# Shaping a minibinder against a bacterial DNA-binding protein

Our target is a DNA-binding protein from Pseudomonadota, or possibly one domain of it. The site is largely a helical surface, bordered by strands and a short loop.

Here is the target: MNNSFSTPEIRPINWRVNDFCQAHGICRTSFYEEVKRGELKIIKYGSRTLVPDSEAKAWQERRLLGGSA

And here is the starting minibinder, 90 residues long: SNSSLSALERAGRFLKEFLKDVPEVQEIVKNLDVSEKSRKKLRGIIKEKLKEEFGVPEEDAEDNAEDMAEEFINFIRVMKGEEGEEEEEG

Co-folded model of the target and the binder:
């Protein structure tokens, strides 16, 4: 039994912009640059701007597969 | 590519283009003005741009604009430290 008292890998259904940026190590300006380029989709819900987790995963896969140069 | 471009320089260049038509921003950049008054003006200006260009709701636009204004001020601060070196057009 290797399960200890830890749940660090909880992913939200929708990411708030600030949480998305912190999790992926990008600044707010780079975030909006990606959105303007059409590489990252956002949604609006109430008074929140969010990134759906499905979009976050797709975006991350595209960038992670860029090679090891 | 990743040659020579820093994350701060890339972000600053994007913000310059994103805000280029705003006279108040043009003056801030021209004067390399990193004062608290400039930061406050930039926050308001960026907030309105986020709402218009990306449809960002008011609360998120204000919060994100605060961070983006700090990023732009840091970009200007770097340019200010490099003041005195101007490229010649050939």
């Amino acid at each position: 039994m290797n399960n200890s008292f830890s749940t660090p890998e909880i992913r939200p259904i929708n990411w708030r912009v600030n949480d998305f940026c912190q999790a992926h190590g990008i600044c707010r300006t780079s975030f909006y640059e990606e959105v303007k380029r059409g590489e990252l989709k956002i949604i609006k819900y109430g008074s929140r701007t969010l990134v759906p987790d499905s979009e976050a995963k797709a975006w991350q896969e595209r960038r992670l597969l860029g090679g090891s140069a | 590519s990743n040659s020579s471009l820093s994350a701060l320089e890339r972000a600053g260049r994007f913000l310059k283009e994103f805000l280029k038509d705003v006279p108040e921003v043009q003056e801030i950049v021209k004067n390399l003005d990193v004062s608290e008054k400039s930061r406050k003006k930039l926050r308001g200006i960026i907030k309105e741009k986020l709402k218009e260009e990306f449809g960002v709701p008011e609360e998120d636009a204000e919060d994100n604009a605060e961070d983006m204004a700090e990023e732009f001020i840091n970009f200007i601060r770097v340019m200010k430290g490099e003041e005195g070196e101007e490229e010649e057009e050939g």

On the target, one helix presents Arg28, Thr29, Tyr32, Glu33, Val35 and Lys36, while Ser47, Arg48 and Thr49 lie alongside. The binder meets them with helices 1, 3 and 4 and a loop.

Every structure and binding effect here comes from calculation, not from experiment. Each trial modifies the best design so far, which we call the parent, and the changed residues are always the binder's.

## Trial 1: His11 and Met14

We begin in helix 1, with histidine in place of Ala11 and methionine in place of Phe14. Both old residues touch the target's Thr29, and Phe14 also lies against Tyr32, Glu33 and Lys36.

The pair is predicted to weaken binding greatly, and no reliable pose emerges. Crowding at Thr29 or loss of the ring could be responsible.

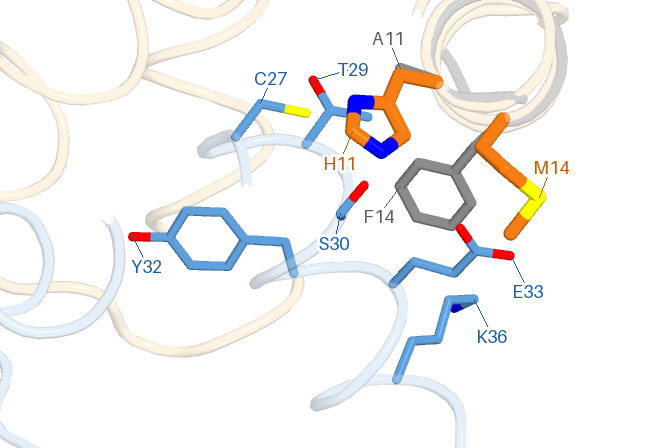
His11 and Met14 overlaid on the parent's pose near target Thr29 and Tyr32, with old side chains gray, new ones orange and target residues blue. These views use one predicted model apiece and draw its polar contacts as dashes; the text goes by what most predictions agree on, which may be fewer bonds.

## Trial 2: Leu14 and Ile57

Next come leucine in place of Phe14 and isoleucine in place of Pro57. The phenylalanine covers the target helix, while the loop proline rests against target Ser47 and Arg48.

The calculation strongly disfavors this variant and cannot place it with confidence. Leucine may be a poor substitute for a broad aromatic face, though the loop change could also contribute.

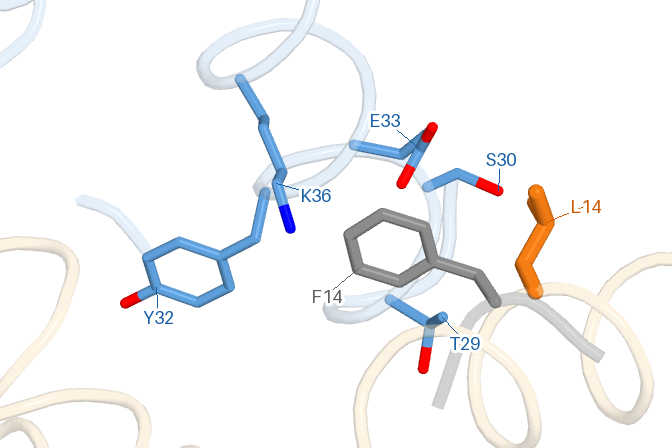
Leucine in place of Phe14, with target Thr29, Tyr32, Glu33 and Lys36.

## Trial 3: Ile9 and Ser57

Now take isoleucine in place of Glu9, a helix 1 residue without lasting target contact, and serine in place of Pro57, beside target Ser47 and Arg48.

This is predicted to strengthen binding, and both changes enter the parent. Ser57 gives up Arg48 but hydrogen-bonds to the backbone of Ser47, while Ile9 stays out of the interface. A small polar group plausibly suits that loop, although neither change is tested alone.

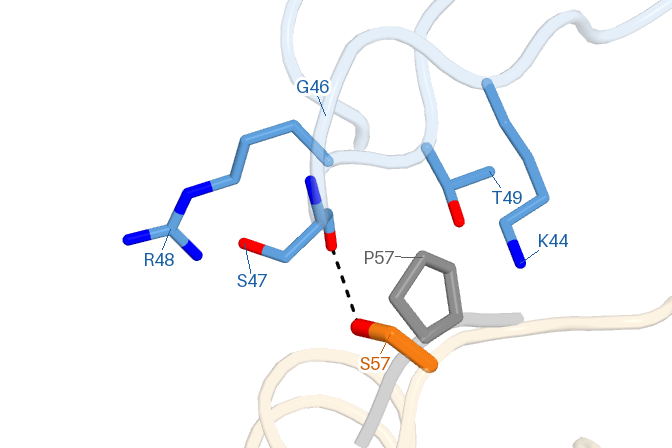
Serine in place of Pro57, with target Ser47, Arg48 and Thr49.

## Trial 4: Trp54

In helix 3, we have tryptophan in place of Phe54, whose ring nestles among target Tyr32, Val35 and Lys36.

The result is far inferior by the score. Trp54 keeps only Tyr32, and binder Phe14 loses target Thr29, although binder Arg10 gains a salt bridge to Glu34. The larger ring probably fits badly and shifts the interface.

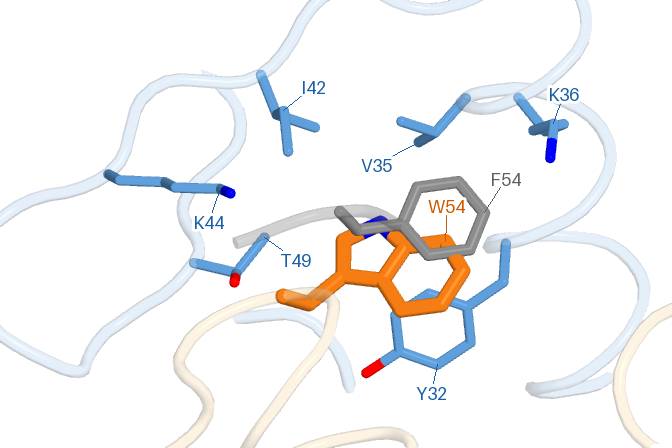
Tryptophan in place of Phe54, with target Tyr32, Val35 and Lys36.

## Trial 5: Phe50 and Leu71

This trial puts phenylalanine in place of Leu50, which touches target Tyr32 from helix 3, and leucine in place of Glu71 in helix 4. The glutamate contacts target Cys27 and hydrogen-bonds to the backbone of Arg28 and Thr29, and to the Thr29 side chain.

Predicted binding weakens sharply. Phe50 still meets Tyr32, but Leu71 only grazes Thr29, and the binder loses polar links to target Arg48 and Asn18. Glu71 probably caps the exposed backbone amides at the start of the target helix, which leucine cannot do.

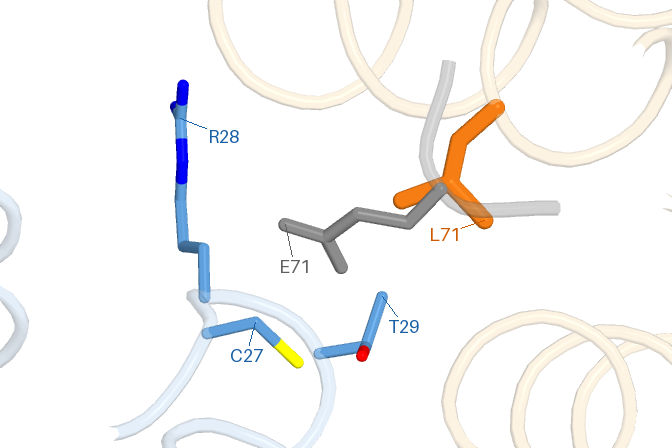
Leucine in place of Glu71, with target Cys27, Arg28 and Thr29.

## Trial 6: Arg14, Tyr53, Lys63 and Met71

Here we have arginine in place of Phe14, tyrosine in place of Glu53, lysine in place of Asp63 and methionine in place of Glu71. Phe14 and Glu71 hold the target helix, Glu53 forms a salt bridge with its Lys36, and Asp63 hydrogen-bonds to target Asn18.

The set is heavily disfavored by the calculation. With no trustworthy pose, we can only suspect that too many contacts are removed at once.

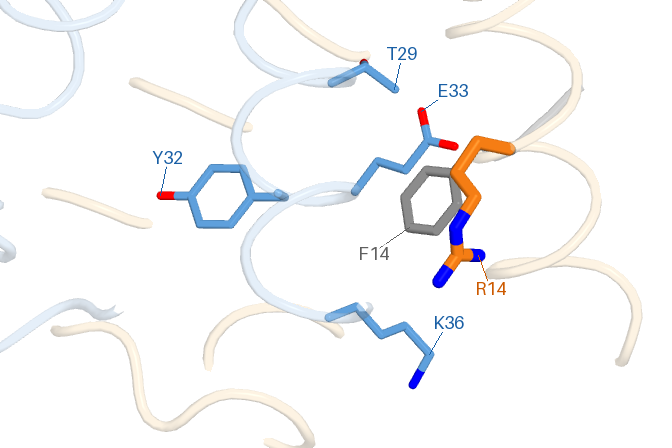
Arginine in place of Phe14, overlaid on the parent's pose near target Thr29, Tyr32, Glu33 and Lys36.

## Trial 7: Asp64

Consider aspartate in place of Asn64, which leans on target Arg28 and Tyr32 from helix 4.

The score is essentially unchanged, so the parent stays. Asp64 adds a salt bridge to Arg28 and a hydrogen bond to Tyr32, and the backbone of binder Phe54 reaches target Lys44. However, binder Asp60 no longer lies against Arg48, and binder Asp63 lets go of Asn18, so gains and losses may cancel.

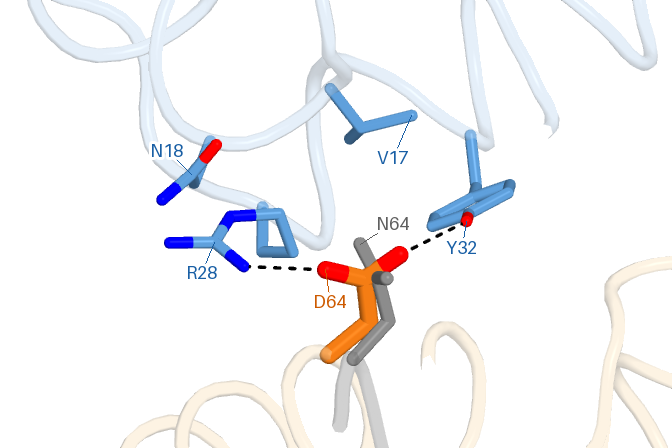
Aspartate in place of Asn64, with target Asn18, Arg28 and Tyr32.

## Trial 8: Ala67

One helical turn along comes alanine in place of Asp67, which touches target Arg28 and forms a salt bridge with it.

The calculation favors the change, and it joins the parent. Ala67 still touches Arg28 without the salt bridge, while binder Asp60 loses its packing with target Arg48. These contacts do not explain the gain; perhaps the charge pair never repaid the cost of shedding water.

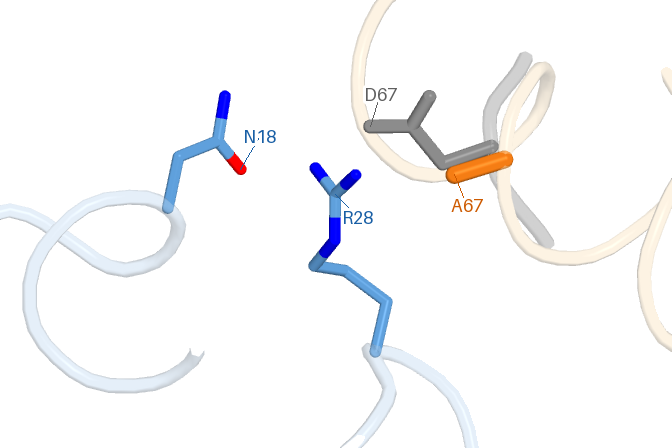
Alanine in place of Asp67, with target Asn18 and Arg28.

## Trial 9: Gln54

What about glutamine in place of Phe54, the ring among target Tyr32, Val35 and Lys36?

It is predicted to weaken binding greatly. Gln54 retains Tyr32 and bonds through its backbone to target Lys44, but leaves Val35 and Lys36. New hydrogen bonds from binder Asn64 apparently cannot make up for the lost nonpolar contact.

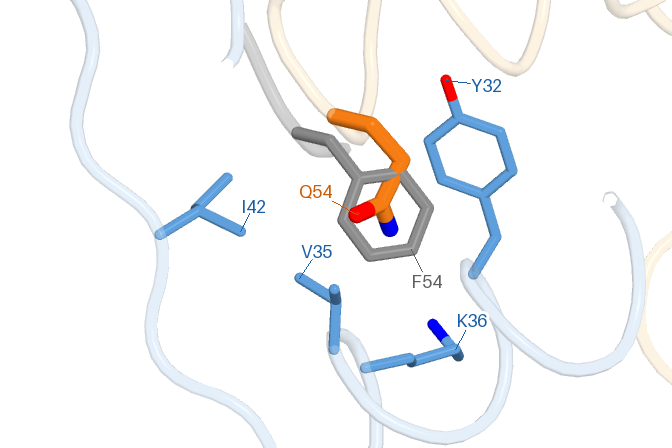
Glutamine in place of Phe54, with target Tyr32, Val35 and Lys36.

## Trial 10: Pro11, Phe19, Tyr54 and Asp64

This variant has proline in place of Ala11, phenylalanine in place of Leu19, tyrosine in place of Phe54 and aspartate in place of Asn64. Ala11 touches target Thr29, Leu19 has no steady partner, Phe54 meets Tyr32, Val35 and Lys36, and Asn64 meets Arg28 and Tyr32.

By the score, it is inferior to the parent. Pro11 keeps Thr29, Phe19 stays uninvolved, and Asp64 repeats its polar bonds. Tyr54 hydrogen-bonds to the Tyr32 backbone, but target Lys36 loses its contacts with binder positions 18, 53 and 54. That loss, or proline straining helix 1, may be the cause.

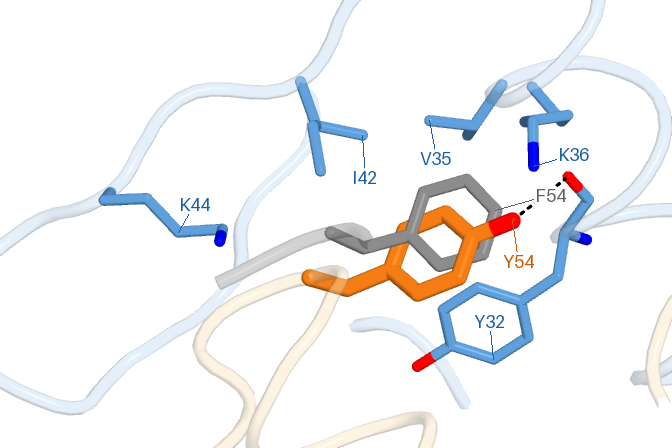
Tyrosine in place of Phe54, with target Tyr32, Val35, Lys36 and Lys44.

## Trial 11: Leu54

Now we see leucine in place of Phe54, again facing target Tyr32, Val35 and Lys36.

The calculation disfavors it by a wide margin. Leu54 reaches Tyr32 and Lys36 but misses Val35. Being hydrophobic seems insufficient here; the shape of the phenyl ring probably matters too.

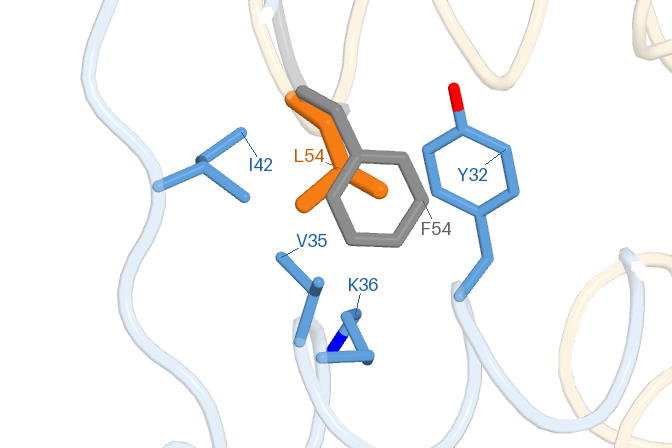
Leucine in place of Phe54, with target Tyr32, Val35 and Lys36.

## Trial 12: Gln18, Lys43, Asp64 and Asn89

The changes are glutamine in place of Phe18, lysine in place of Arg43, aspartate in place of Asn64 and asparagine in place of Glu89. Phe18, in helix 1, touches target Lys36, and Asn64 touches Arg28 and Tyr32. The others have no persistent target contact.

The combination is superior by the score and becomes the parent. Gln18 adds a hydrogen bond to Lys36, Asp64 bonds to Arg28 and Tyr32, and binder Glu71 settles against Arg28. Lys43 and Asn89 remain uninvolved. Asp64 may be more useful now that the nearby charge of Asp67 is gone, but we cannot credit any one change.

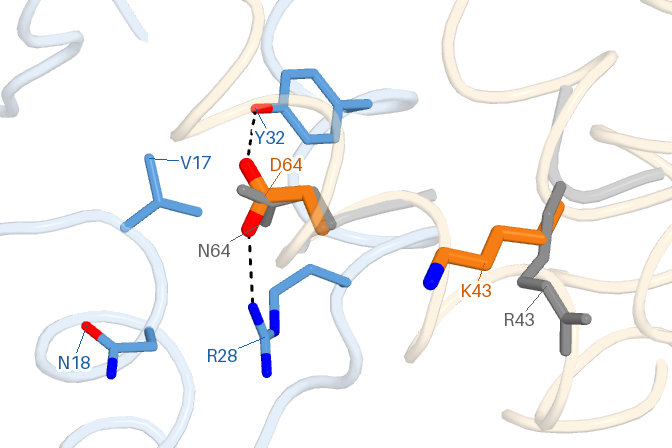
Aspartate in place of Asn64 and lysine in place of Arg43, with target Arg28 and Tyr32.

## Trial 13: Glu50 and Glu60

Next is glutamate in place of both Leu50 and Asp60. The leucine touches target Tyr32, and the aspartate, in helix 4, hydrogen-bonds to the backbone of target Thr49.

Binding is predicted to be much weaker. Glu60 gains contacts with target Arg48 and Thr49, and Glu50 still meets Tyr32, but binder Leu15, Phe54 and Val56 lose Thr29, Lys36 and Tyr32, respectively. A charge at position 50 may unsettle the nonpolar cluster.

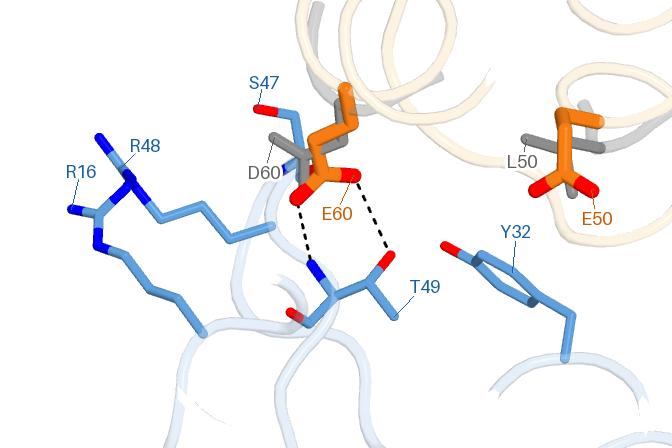
Glutamate in place of Asp60 and Leu50, with target Tyr32, Arg48 and Thr49.

## Trial 14: Ala10 and Ile71

Take alanine in place of Arg10 and isoleucine in place of Glu71. Arg10, in helix 1, pairs with target Glu33 near the like-charged Arg37, while Glu71 bonds to Arg28 and Thr29.

This design scores far below the parent. Ala10 has no stable contact, and Ile71 touches only target Cys27. Any relief from repulsion is probably outweighed by the missing salt bridge and hydrogen bonds.

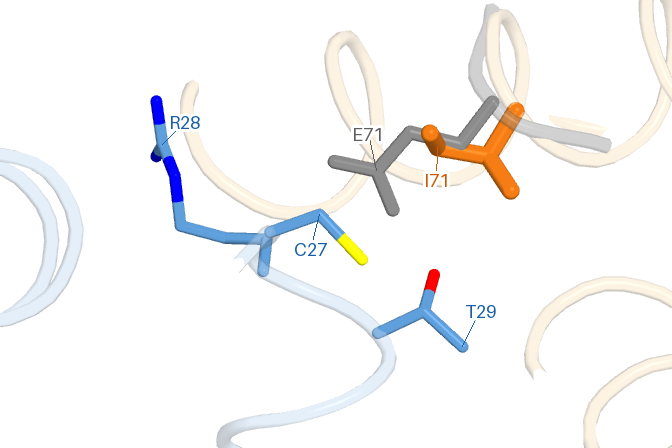
Isoleucine in place of Glu71, with target Cys27, Arg28 and Thr29.

## Trial 15: Met53

In helix 3 comes methionine in place of Glu53, which lies along target Lys36 and pairs with its charge.

The calculation is roughly indifferent, and Glu53 stays. Met53 keeps the packing without the salt bridge, suggesting that this charge pair adds little or that nonpolar contact can replace it.

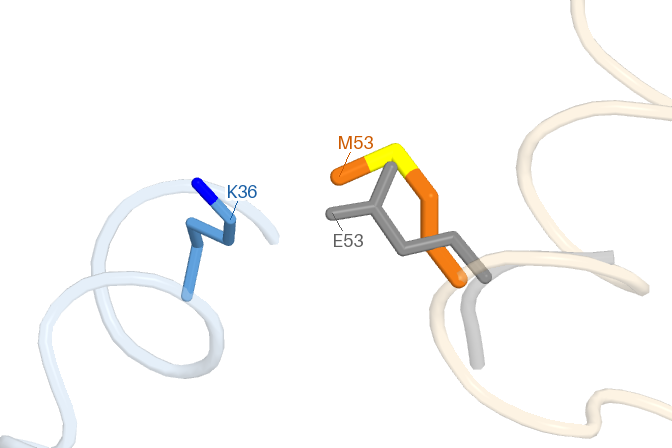
Methionine in place of Glu53, with target Lys36.

## Trial 16: Leu64

Here is leucine in place of Asp64, which has a salt bridge to target Arg28 and a hydrogen bond to Tyr32.

The change is predicted to weaken binding severely. Leu64 merely rests against Arg28, and both it and binder Val56 lose Tyr32, despite new hydrogen bonds elsewhere. Since asparagine and aspartate scored alike earlier, this position probably needs a small polar group more than a charge.

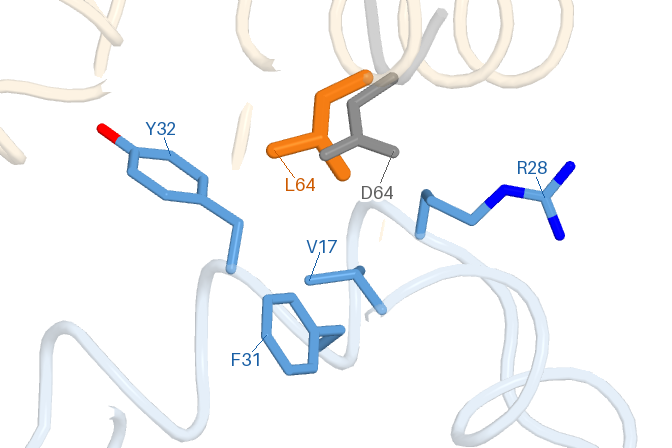
Leucine in place of Asp64, with target Arg28, Phe31 and Tyr32.

## Trial 17: Glu18, Tyr54, Gly65 and Leu82

This trial combines glutamate in place of Gln18, tyrosine in place of Phe54, glycine in place of Ala65 and leucine in place of Glu82. Gln18 bonds to target Lys36, Phe54 contacts Tyr32, Val35, Lys36 and Lys44, and the two helix 4 residues have no regular target partner.

It is strongly disfavored by the calculation. Glu18 forms a salt bridge with Lys36, but Tyr54 keeps only Tyr32 and Val35, and Gly65 and Leu82 gain no partners. The added hydroxyl may displace the ring, and glycine may loosen helix 4.

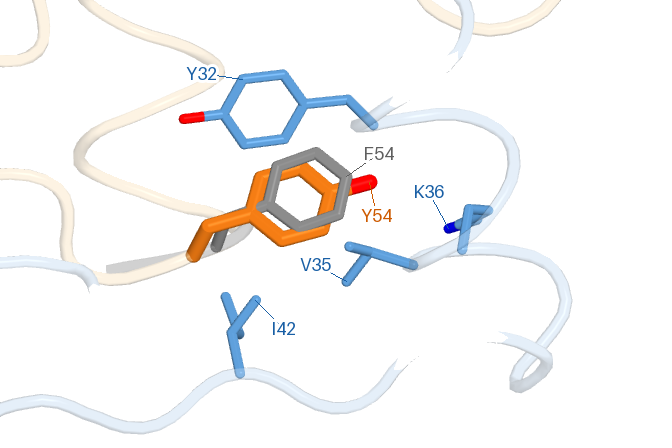
Tyrosine in place of Phe54, with target Tyr32, Val35 and Lys36.

## The resulting design

The best design comes from trial 12. It carries Ile9, Gln18, Lys43, Ser57, Asp64, Ala67 and Asn89, has a confidently modelled interface, and is far superior to the start by the score.

Its sequence is: SNSSLSALIRAGRFLKEQLKDVPEVQEIVKNLDVSEKSRKKLKGIIKEKLKEEFGVSEEDAEDDAEAMAEEFINFIRVMKGEEGEEEENG

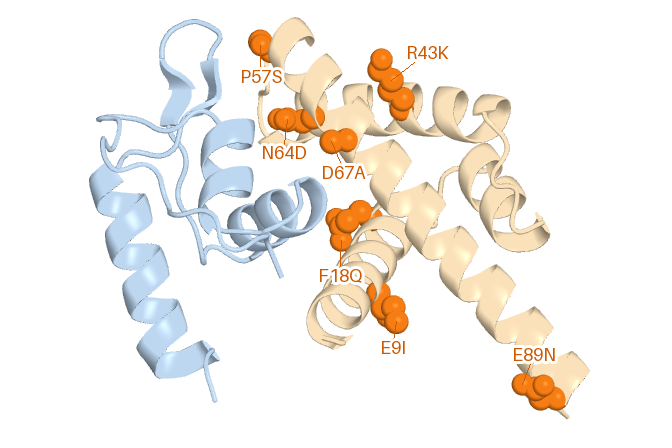
The whole final complex, with the target pale blue, the binder pale orange and side chains that differ from the start as orange spheres.

## What this target wants

The predictions favor a nonpolar cluster around target Tyr32, built from binder Phe14, Leu50, Phe54, Val56 and Met68. The clearest preference is phenylalanine at 54: tryptophan, leucine and glutamine are each strongly disfavored, and both tyrosine variants fall behind. Keeping Phe14, Leu50 and the small Ala11 also looks sensible, though they are only changed alongside other residues.

Around that cluster, the predictions favor well-placed polar groups on the binder: glutamate at 71 for the start of the target helix, aspartate or asparagine at 64 for Arg28 and Tyr32, and possibly serine at 57 and glutamine at 18. The salt bridges from positions 53 and 67 appear dispensable. By these calculations, avoid reshaping the ring at 54, putting charge into the cluster, or making positions 64 and 71 hydrophobic.